# Replacements in an antibody Fv against a Parabacteroides protein

The target is a phage integrase SAM-like domain-containing protein from Parabacteroides.

Target sequence: MDEKDLVEGIREYISLLQKEGRYSSAKSYQDAMNSFIRYSGTDRIPYTYINKDTLRRYEAYLLEKGCMRNTVSTYIRRLRCIY

Starting Fv, with heavy chain (HC) and light chain (LC) each numbered sequentially: VH: QVQLQESGPGLVAPSQSLSITCTVSGFSLTYFTDNWVRQPPGKGLEWLGMISYGGSTSYNSALKSRLSISKDNSKSQVFLKMNSLHTDDTARYYCARFGIGGRYYWGQGTTVTVSS VL: DIVLTQSPASLSASVGETVTITCRASGNIYNYFAWYQQKQGKSPQLLVYYAYFLKDGVPSRFSGSGSGTQYSLKINSLQPDDFGSYYCQHRHRGQTFGGGTKLEIK

Predicted complex (target, then binder):
């Protein structure tokens, strides 16, 4: 049986937030998830891929694409909460 | 230039085993999955199985009892073994590597014919 | 196992036309879904992952959509290079390919 990966974990947490009526928080996680899937170029992302180095590279990617620092900080925080 | 190259036996007799090697050159990723896919002549794609970066395997449930996937990271090689061949196993066999960072590569495929 | 039913099996169209290929899953696959293009005699190439993200280098006239059990690939303004075979694939609790769609020049 395949182990749960990062995307599955985020989707489950989004579902939980939605069931609790926390739609703004769920949207924030959805945006972070979509951004990271696009960055990674794949939807199968093991939890072991997330570490300080990969998050630094992702942060640099977002800044290079012109994302505002507040957006970058939010996406990084959301990914850290999940792993 | 990054390449995946399949190397297999060409012709194999029924009831024997098939071994195919996928060799990756010009490629250095720490996170990827290696997949095996076959395509019988004039037919569609059939997923056979995969091996993850960490060595975990997953197989097509219909073929699972006959399949084994392994790898040698020091040689950048991935191996497919299929036992108890039948003429219906005649196909072009592909290896494909999916890495993080948008890196998706397919080999050219190698044809295996199962015939007496 | 989840079964993918891809339609149509073949499709004829002219350069400049817009076409849509569909794929229905026998169970929810939560957007773990991809589209591939295969030209005759060549290896398959990824077009779309996670139902709607284009792989880098794929022209924007390709688009994927759908959720749950219903997914589609749309190709606007067909170019000569777009003719070939197309396959859907799910990657949820196992993997399977759809039966394929052969897109031919009219």
């Amino acid at each position: 049986m395949d182990e749960k990966d990062l995307v599955e974990g985020i989707r489950e947490y989004i579902s939980l937030l939605q069931k609790e009526g926390r739609y703004s928080s769920a949207k924030s996680y959805q945006d972070a998830m979509n951004s990271f899937i696009r960055y990674s170029g794949t939807d199968r992302i093991p939890y072991t891929y997330i570490n300080k180095d990969t998050l630094r590279r992702y942060e640099a990617y977002l800044l290079e694409k012109g994302c505002m620092r507040n957006t970058v900080s939010t996406y990084i925080r959301r990914l850290r909460c999940i792993y | 230039q990054v390449q995946l190259q399949e190397s297999g036996p060409g012709l194999v007799a029924p009831s024997q085993s098939l071994s195919i090697t996928c060799t990756v050159s010009g490629f250095s990723l720490t996170y990827f999955t290696d997949n095996w896919v076959r395509q019988p002549p004039g037919k569609g794609l059939e997923w056979l199985g995969m091996i993850s970066y960490g060595g975990s395997t997953s197989y097509n449930s219909a073929l699972k009892s006959r399949l084994s996937i392994s790898k040698d990271n020091s040689k950048s090689q991935v191996f497919l073994k299929m036992n108890s061949l039948h003429t219906d196993d005649t196909a072009r066999y592909y290896c494909a590597r999916f890495g993080i960072g948008g890196r998706y590569y397919w080999g050219q495929g190698t044809t295996v014919t199962v015939s007496s | 196992d989840i079964v993918l039913t891809q339609s149509p099996a073949s499709l004829s169209a002219s350069v400049g036309e817009t076409v849509t290929i569909t794929c229905r899953a026998s169970g929810n696959i939560y957007n773990y879904f991809a589209w591939y293009q295969q030209k005759q005699g060549k290896s398959p190439q990824l077009l779309v992952y996670y139902a709607y993200f284009l792989k880098d280098g794929v022209p924007s006239r390709f688009s994927g959509s759908g959720s749950g059990t219903q997914y589609s690939l749309k190709i606007n303004s067909l170019q000569p290079d777009d003719f070939g075979s197309y396959y859907c694939q799910h990657r949820h609790r196992g993997q399977t390919f759809g039966g394929g769609t052969k897109l031919e020049i009219k």

All structures and binding effects described here are predictions, not measurements.

## Variant 1: HC Y104N and LC Y49K

Scoring of HC Y104N with LC Y49K places predicted binding below that of the starting design, the first baseline. HC Tyr104 packs against and hydrogen-bonds to target Gly41 and Thr42. LC Tyr49, a framework residue, touches both of these and target Ile37, and bonds to the backbone of target Arg38. The variant has no reliable pose. Lost aromatic packing is a plausible cause, though the replacements cannot be judged separately.

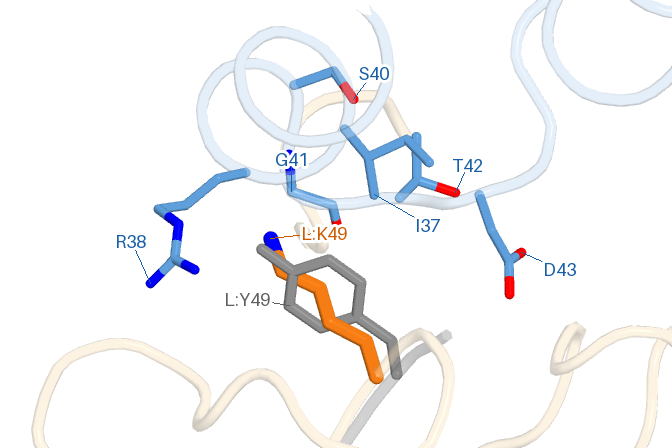
LC Y49K laid onto the baseline pose, with the old side chain gray, the new one orange, and target residues including Ile37, Arg38 and Thr42 blue. These views use one predicted model apiece and draw its polar contacts as dashes; the discussion ignores those that don't recur across predictions.

## Variant 2: LC F33K and LC Y50W

In silico, affinity with LC F33K and Y50W declines relative to the baseline. LC Tyr50 in CDR-L2 rests on target Val7, Met33, Ile37 and Asp43 and hydrogen-bonds to target Arg11, while LC Phe33 in CDR-L1 only grazes Asp43. No dependable complex emerges. Lysine might disturb the packing that supports CDR-L1, but this pair does not isolate its effect.

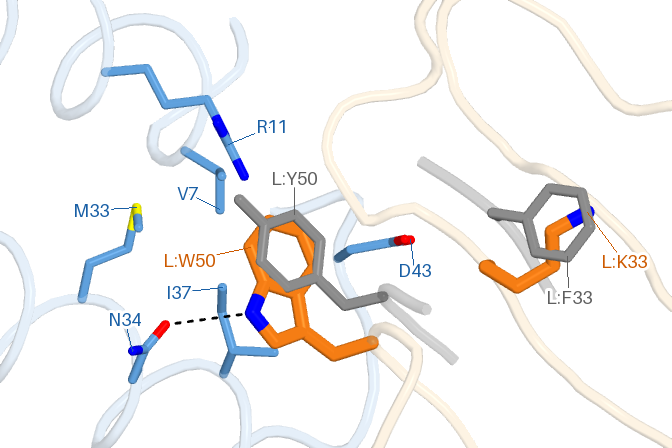
LC F33K and Y50W, with target Val7, Arg11, Met33, Ile37 and Asp43.

## Variant 3: HC I100T and HC G102T

The HC I100T and G102T variant shows greatly reduced predicted binding. In CDR-H3, HC Ile100 lies against target Ser40, Thr42, Ile45 and Tyr49, and HC Gly102 bonds backbone to backbone with target Ser40. The variant cannot be placed confidently. Threonine offers less nonpolar surface than isoleucine and less backbone freedom than glycine, and either could matter.

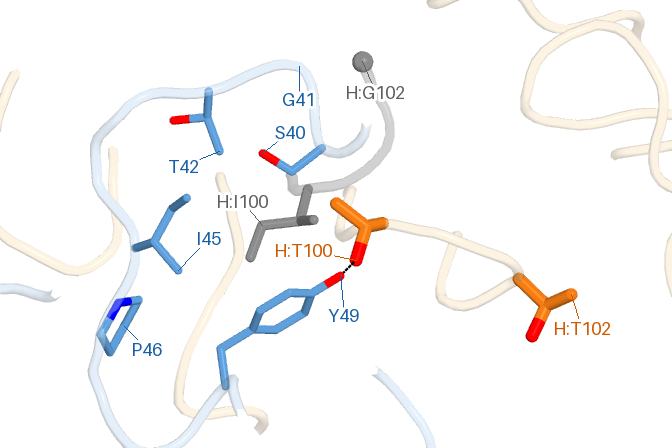
HC I100T and G102T, with target Ser40, Thr42, Ile45 and Tyr49.

## Variant 4: HC Y31N

What HC Y31N produces is much weaker predicted binding. HC Tyr31 in CDR-H1 covers target Pro46, Thr48 and Tyr49 and hydrogen-bonds to the Thr48 backbone. With asparagine the pose is uncertain, suggesting that in this baseline a small amide cannot make up for the ring.

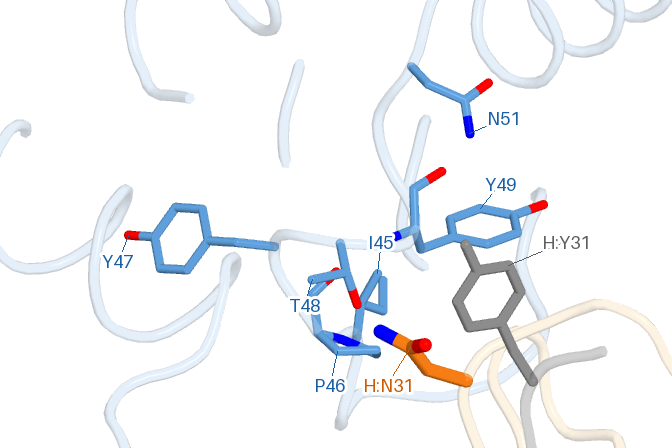
HC Y31N laid onto the baseline pose, with target Pro46, Thr48 and Tyr49.

## Variant 5: LC F53Y

Judged against the baseline, LC F53Y confers essentially no change in predicted binding. LC Phe53 in CDR-L2 touches target Asn34, Ile37 and Arg38. Tyrosine keeps the Ile37 and Arg38 packing and hydrogen-bonds to the Asn34 backbone, while the LC Tyr30 backbone gains a bond to target Arg11.

In exchange, HC Ile100 leaves target Ser40, and bonds lapse from HC Tyr104 to target Gly41 and from LC Tyr50 to target Asp43. Gains and losses appear to cancel, and the starting design remains the baseline.

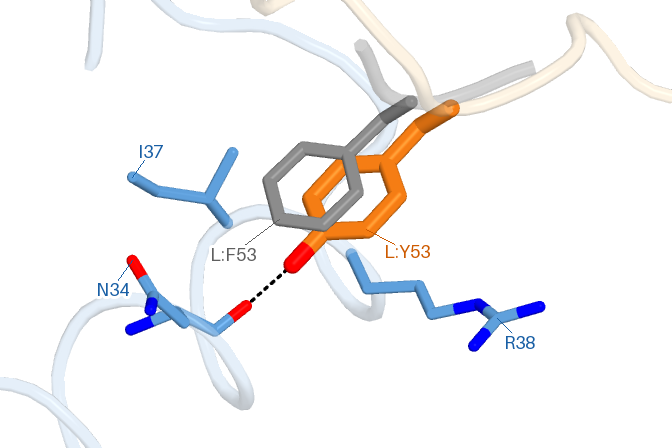
LC F53Y, with target Asn34, Ile37 and Arg38.

## Variant 6: LC Y49F and LC Y50W

Scoring of LC Y49F with Y50W places predicted binding above the baseline. Without its hydroxyl, LC Phe49 packs against target Arg38 instead of bonding to its backbone, and still covers target Ile37, Gly41 and Thr42. LC Trp50 keeps the packing on target Val7, Ile37 and Asp43, gives up Met33 and the bonds to Arg11 and Asp43, and hydrogen-bonds to Asn34. Target Glu8 loses its links to LC Tyr32 and LC Arg93.

The new rings may fit this partly nonpolar surface well enough to outweigh the lost polar contacts, though neither earns the credit alone. Both replacements carry forward.

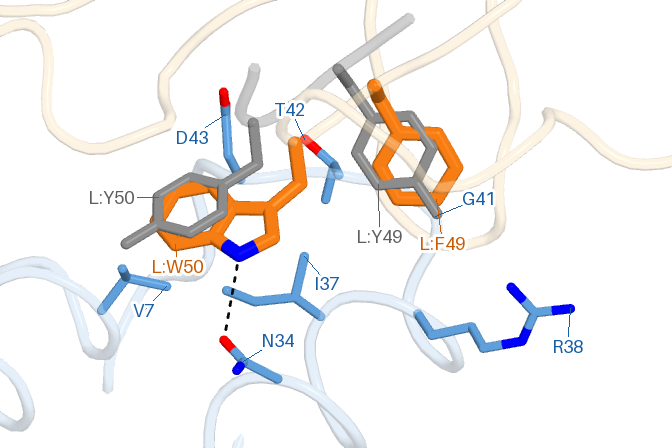
LC Y49F and Y50W, with target Val7, Asn34, Ile37, Arg38 and Asp43.

## Variant 7: LC Y30F and LC Y32F

In silico, affinity with LC Y30F and Y32F falls far below the new baseline. In CDR-L1, LC Tyr30 leans on target Arg11, and LC Tyr32 on target Val7, Arg11, Asp43 and Arg44. The variant yields no trustworthy pose. Neither hydroxyl has a hydrogen bond to the target in this baseline, so the contacts do not explain the loss, although tyrosine may better suit such charged surroundings.

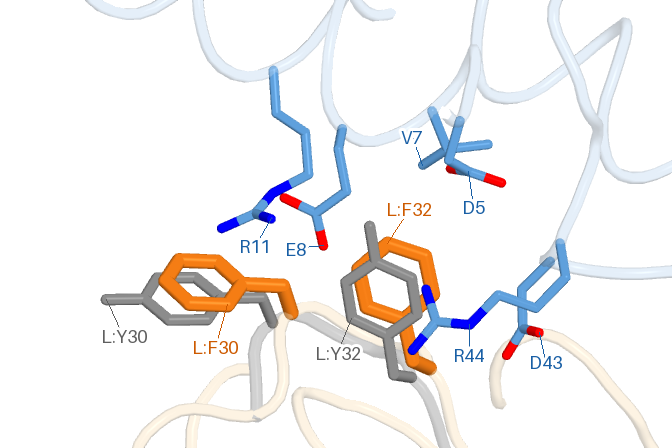
LC Y30F and Y32F laid onto the baseline pose, with target Val7, Arg11, Asp43 and Arg44.

## Variant 8: HC Y31N

The HC Y31N variant, now built on variant 6, shows reduced predicted binding. Here HC Tyr31 contacts only target Pro46, and asparagine does the same. Elsewhere, HC Tyr104 loses its bond to the target Gly41 backbone. That loss and the smaller packing surface may account for the decline.

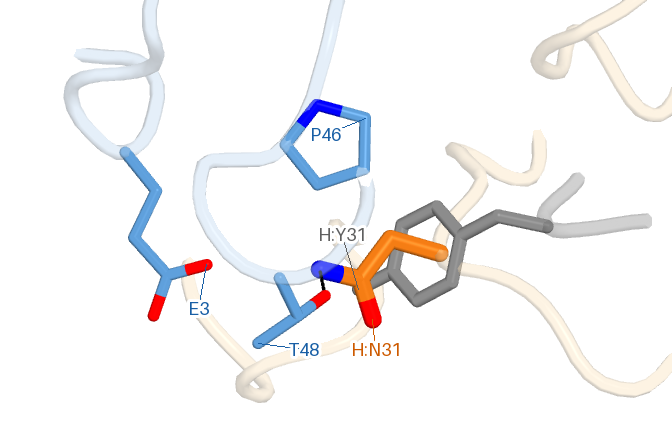
HC Y31N, with target Glu3, Pro46 and Thr48.

## Variant 9: HC I100P

What HC I100P produces is tighter predicted binding. HC Ile100 touches target Thr42 and Tyr49 in this baseline, and proline keeps both while adding target Pro46. Its compact ring may fit this spot more closely, and its restricted backbone may steady CDR-H3. The replacement joins the baseline.

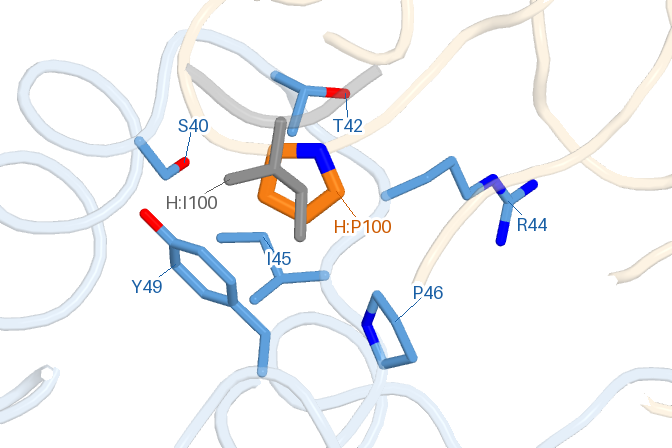
HC I100P, with target Thr42, Pro46 and Tyr49.

## Variant 10: LC F49W and LC L54Y

Judged against the baseline, LC F49W with L54Y confers sharply diminished predicted binding. LC Phe49 sits against target Ile37, Arg38, Gly41 and Thr42, whereas LC Leu54 in CDR-L2 makes no consistent target contact. The variant's binding mode is unresolved. Tryptophan may be too bulky for the site, or the new tyrosine may alter the loop.

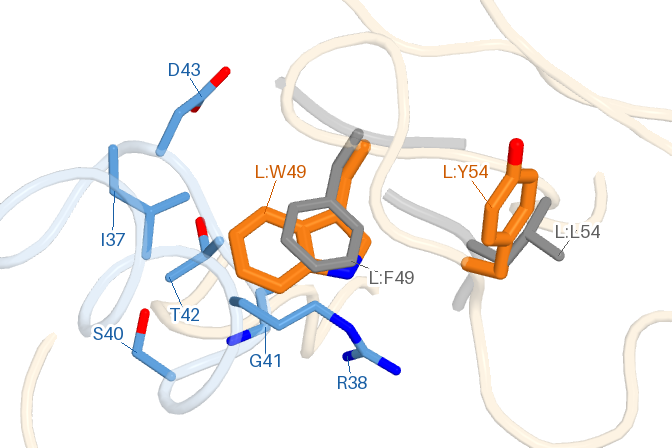
LC F49W and L54Y laid onto the baseline pose, with target Ile37, Arg38, Gly41 and Thr42.

## Variant 11: HC P100L

Scoring of HC P100L places predicted binding far below the baseline. Leucine retains target Tyr49 but loses proline's contacts with target Thr42 and Pro46, and LC Tyr32 comes away from target Arg44. Isoleucine, leucine and proline are all nonpolar, so shape and backbone geometry probably matter more here than hydrophobicity alone.

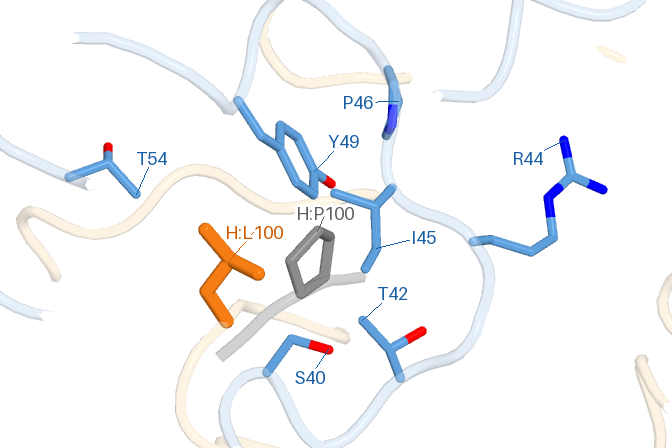
HC P100L, with target Thr42, Arg44, Pro46 and Tyr49.

## Variant 12: LC W50N and LC F53N

In silico, affinity with LC W50N and F53N declines steeply from the baseline. Together, LC Trp50 and LC Phe53 cover target Val7, Asn34, Ile37, Arg38 and Asp43. No convincing pose remains. Short polar amides probably cannot replace the broad faces that these rings present around target Ile37.

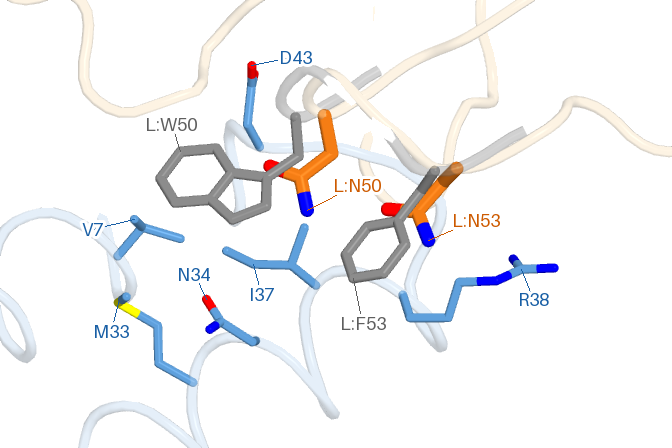
LC W50N and F53N laid onto the baseline pose, with target Val7, Asn34, Ile37 and Arg38.

## Variant 13: LC Y52H

The LC Y52H variant shows greatly reduced predicted binding. LC Tyr52 in CDR-L2 only brushes target Asn34, yet with histidine the complex cannot be modelled confidently. So slight a contact does not explain the result, and an indirect effect on the loop is possible.

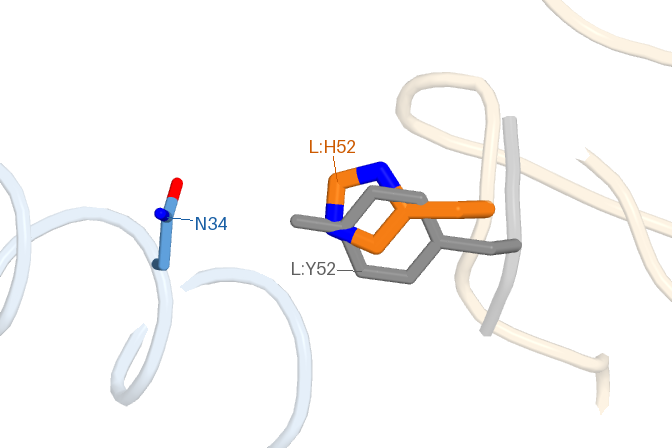
LC Y52H, with target Asn34.

## Variant 14: HC Y31N and HC T33D

What HC Y31N with T33D produces is tighter predicted binding. In the baseline, HC Tyr31 rests on target Pro46 and Tyr49, and HC Thr33, also in CDR-H1, has no stable target contact. HC Asn31 now packs against target Thr48 and Tyr49, hydrogen-bonding to Thr48 and the Tyr49 backbone. HC Asp33 forms a salt bridge with target Arg44, which loses its contacts with LC Tyr32 and LC Arg91. HC Tyr53 picks up target Pro46.

Because Y31N alone is unfavorable on earlier baselines, the new charge pair may help position asparagine for hydrogen bonding. However, T33D is untested alone and the baseline now includes HC Pro100, so the credit stays with the pair. Both replacements carry forward.

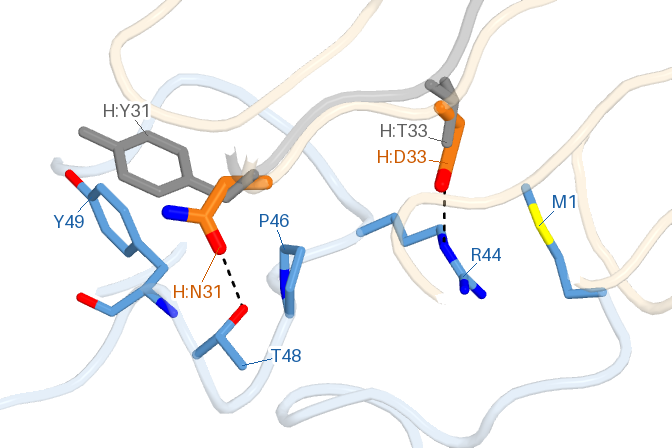
HC Y31N and T33D, with target Arg44, Pro46, Thr48 and Tyr49.

## Variant 15: HC Y104L

Judged against the new baseline, HC Y104L confers much poorer predicted binding. HC Tyr104 in CDR-H3 packs against target Thr42 and hydrogen-bonds to it and to the target Gly41 backbone. Leucine makes no lasting contact, presumably because it lacks both the reach and the hydroxyl.

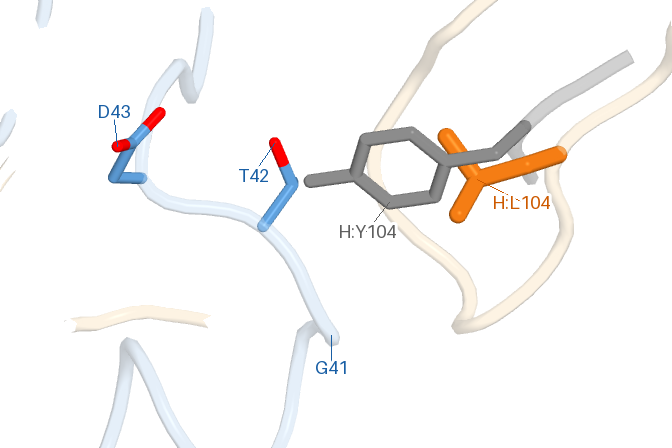
HC Y104L, with target Gly41, Thr42 and Asp43.

## Variant 16: LC Y52W

Scoring of LC Y52W places predicted binding about level with the baseline. Like tyrosine, tryptophan only skims target Asn34, and a new hydrogen bond from HC Ser56 to target Glu3 brings no clear benefit. Given the histidine result, a large aromatic may be what this position needs. The replacement is not kept.

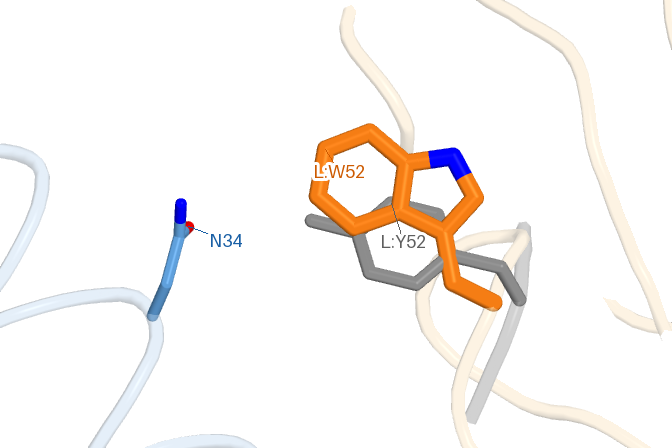
LC Y52W, with target Asn34.

## The design with HC Y31N, T33D and I100P and LC Y49F and Y50W

Variant 14 is the best overall, with a confidently modelled interface and far better predicted binding than the starting design.

Final sequence: VH: QVQLQESGPGLVAPSQSLSITCTVSGFSLTNFDDNWVRQPPGKGLEWLGMISYGGSTSYNSALKSRLSISKDNSKSQVFLKMNSLHTDDTARYYCARFGPGGRYYWGQGTTVTVSS VL: DIVLTQSPASLSASVGETVTITCRASGNIYNYFAWYQQKQGKSPQLLVFWAYFLKDGVPSRFSGSGSGTQYSLKINSLQPDDFGSYYCQHRHRGQTFGGGTKLEIK

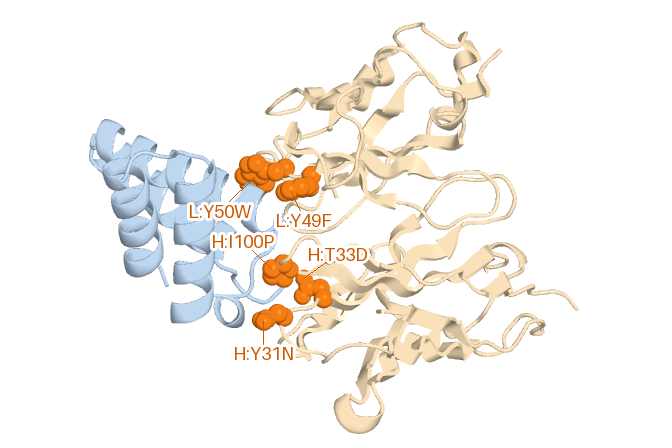
The final complex, with the target pale blue, the binder pale orange, and side chains that differ from the start as orange spheres.

## What this target wants from a binder

The predictions favor aromatic cover around target Ile37 and Arg38, supplied by LC Phe49, LC Trp50 and either phenylalanine or tyrosine at LC 53. Near target Arg11, they favor keeping the LC Tyr30 and Tyr32 pair.

Along the target stretch from Ser40 to Tyr49, they favor close fit and well-placed polar groups. Compact HC Pro100 meets target Thr42, Pro46 and Tyr49, the backbones of HC Gly101 and Gly102 bond to target Ser40, and HC Tyr104 reaches target Gly41 and Thr42. Opposite charges pair LC Arg91 with target Asp43 and HC Asp33 with target Arg44. HC Asn31 is favored only in the variant that also has HC Asp33. The final model also has HC Ser52 and Gly54 hydrogen-bonding to target Glu3, though no replacement tests them.

The predictions disfavor leucine at HC 100 or 104, HC Y31N alone, and histidine at LC 52 despite its marginal contact. On the weaker evidence of paired replacements, they also disfavor lysine or tryptophan at LC 49, threonines at HC 100 and 102, and small polar side chains in place of the rings at LC 50 and 53.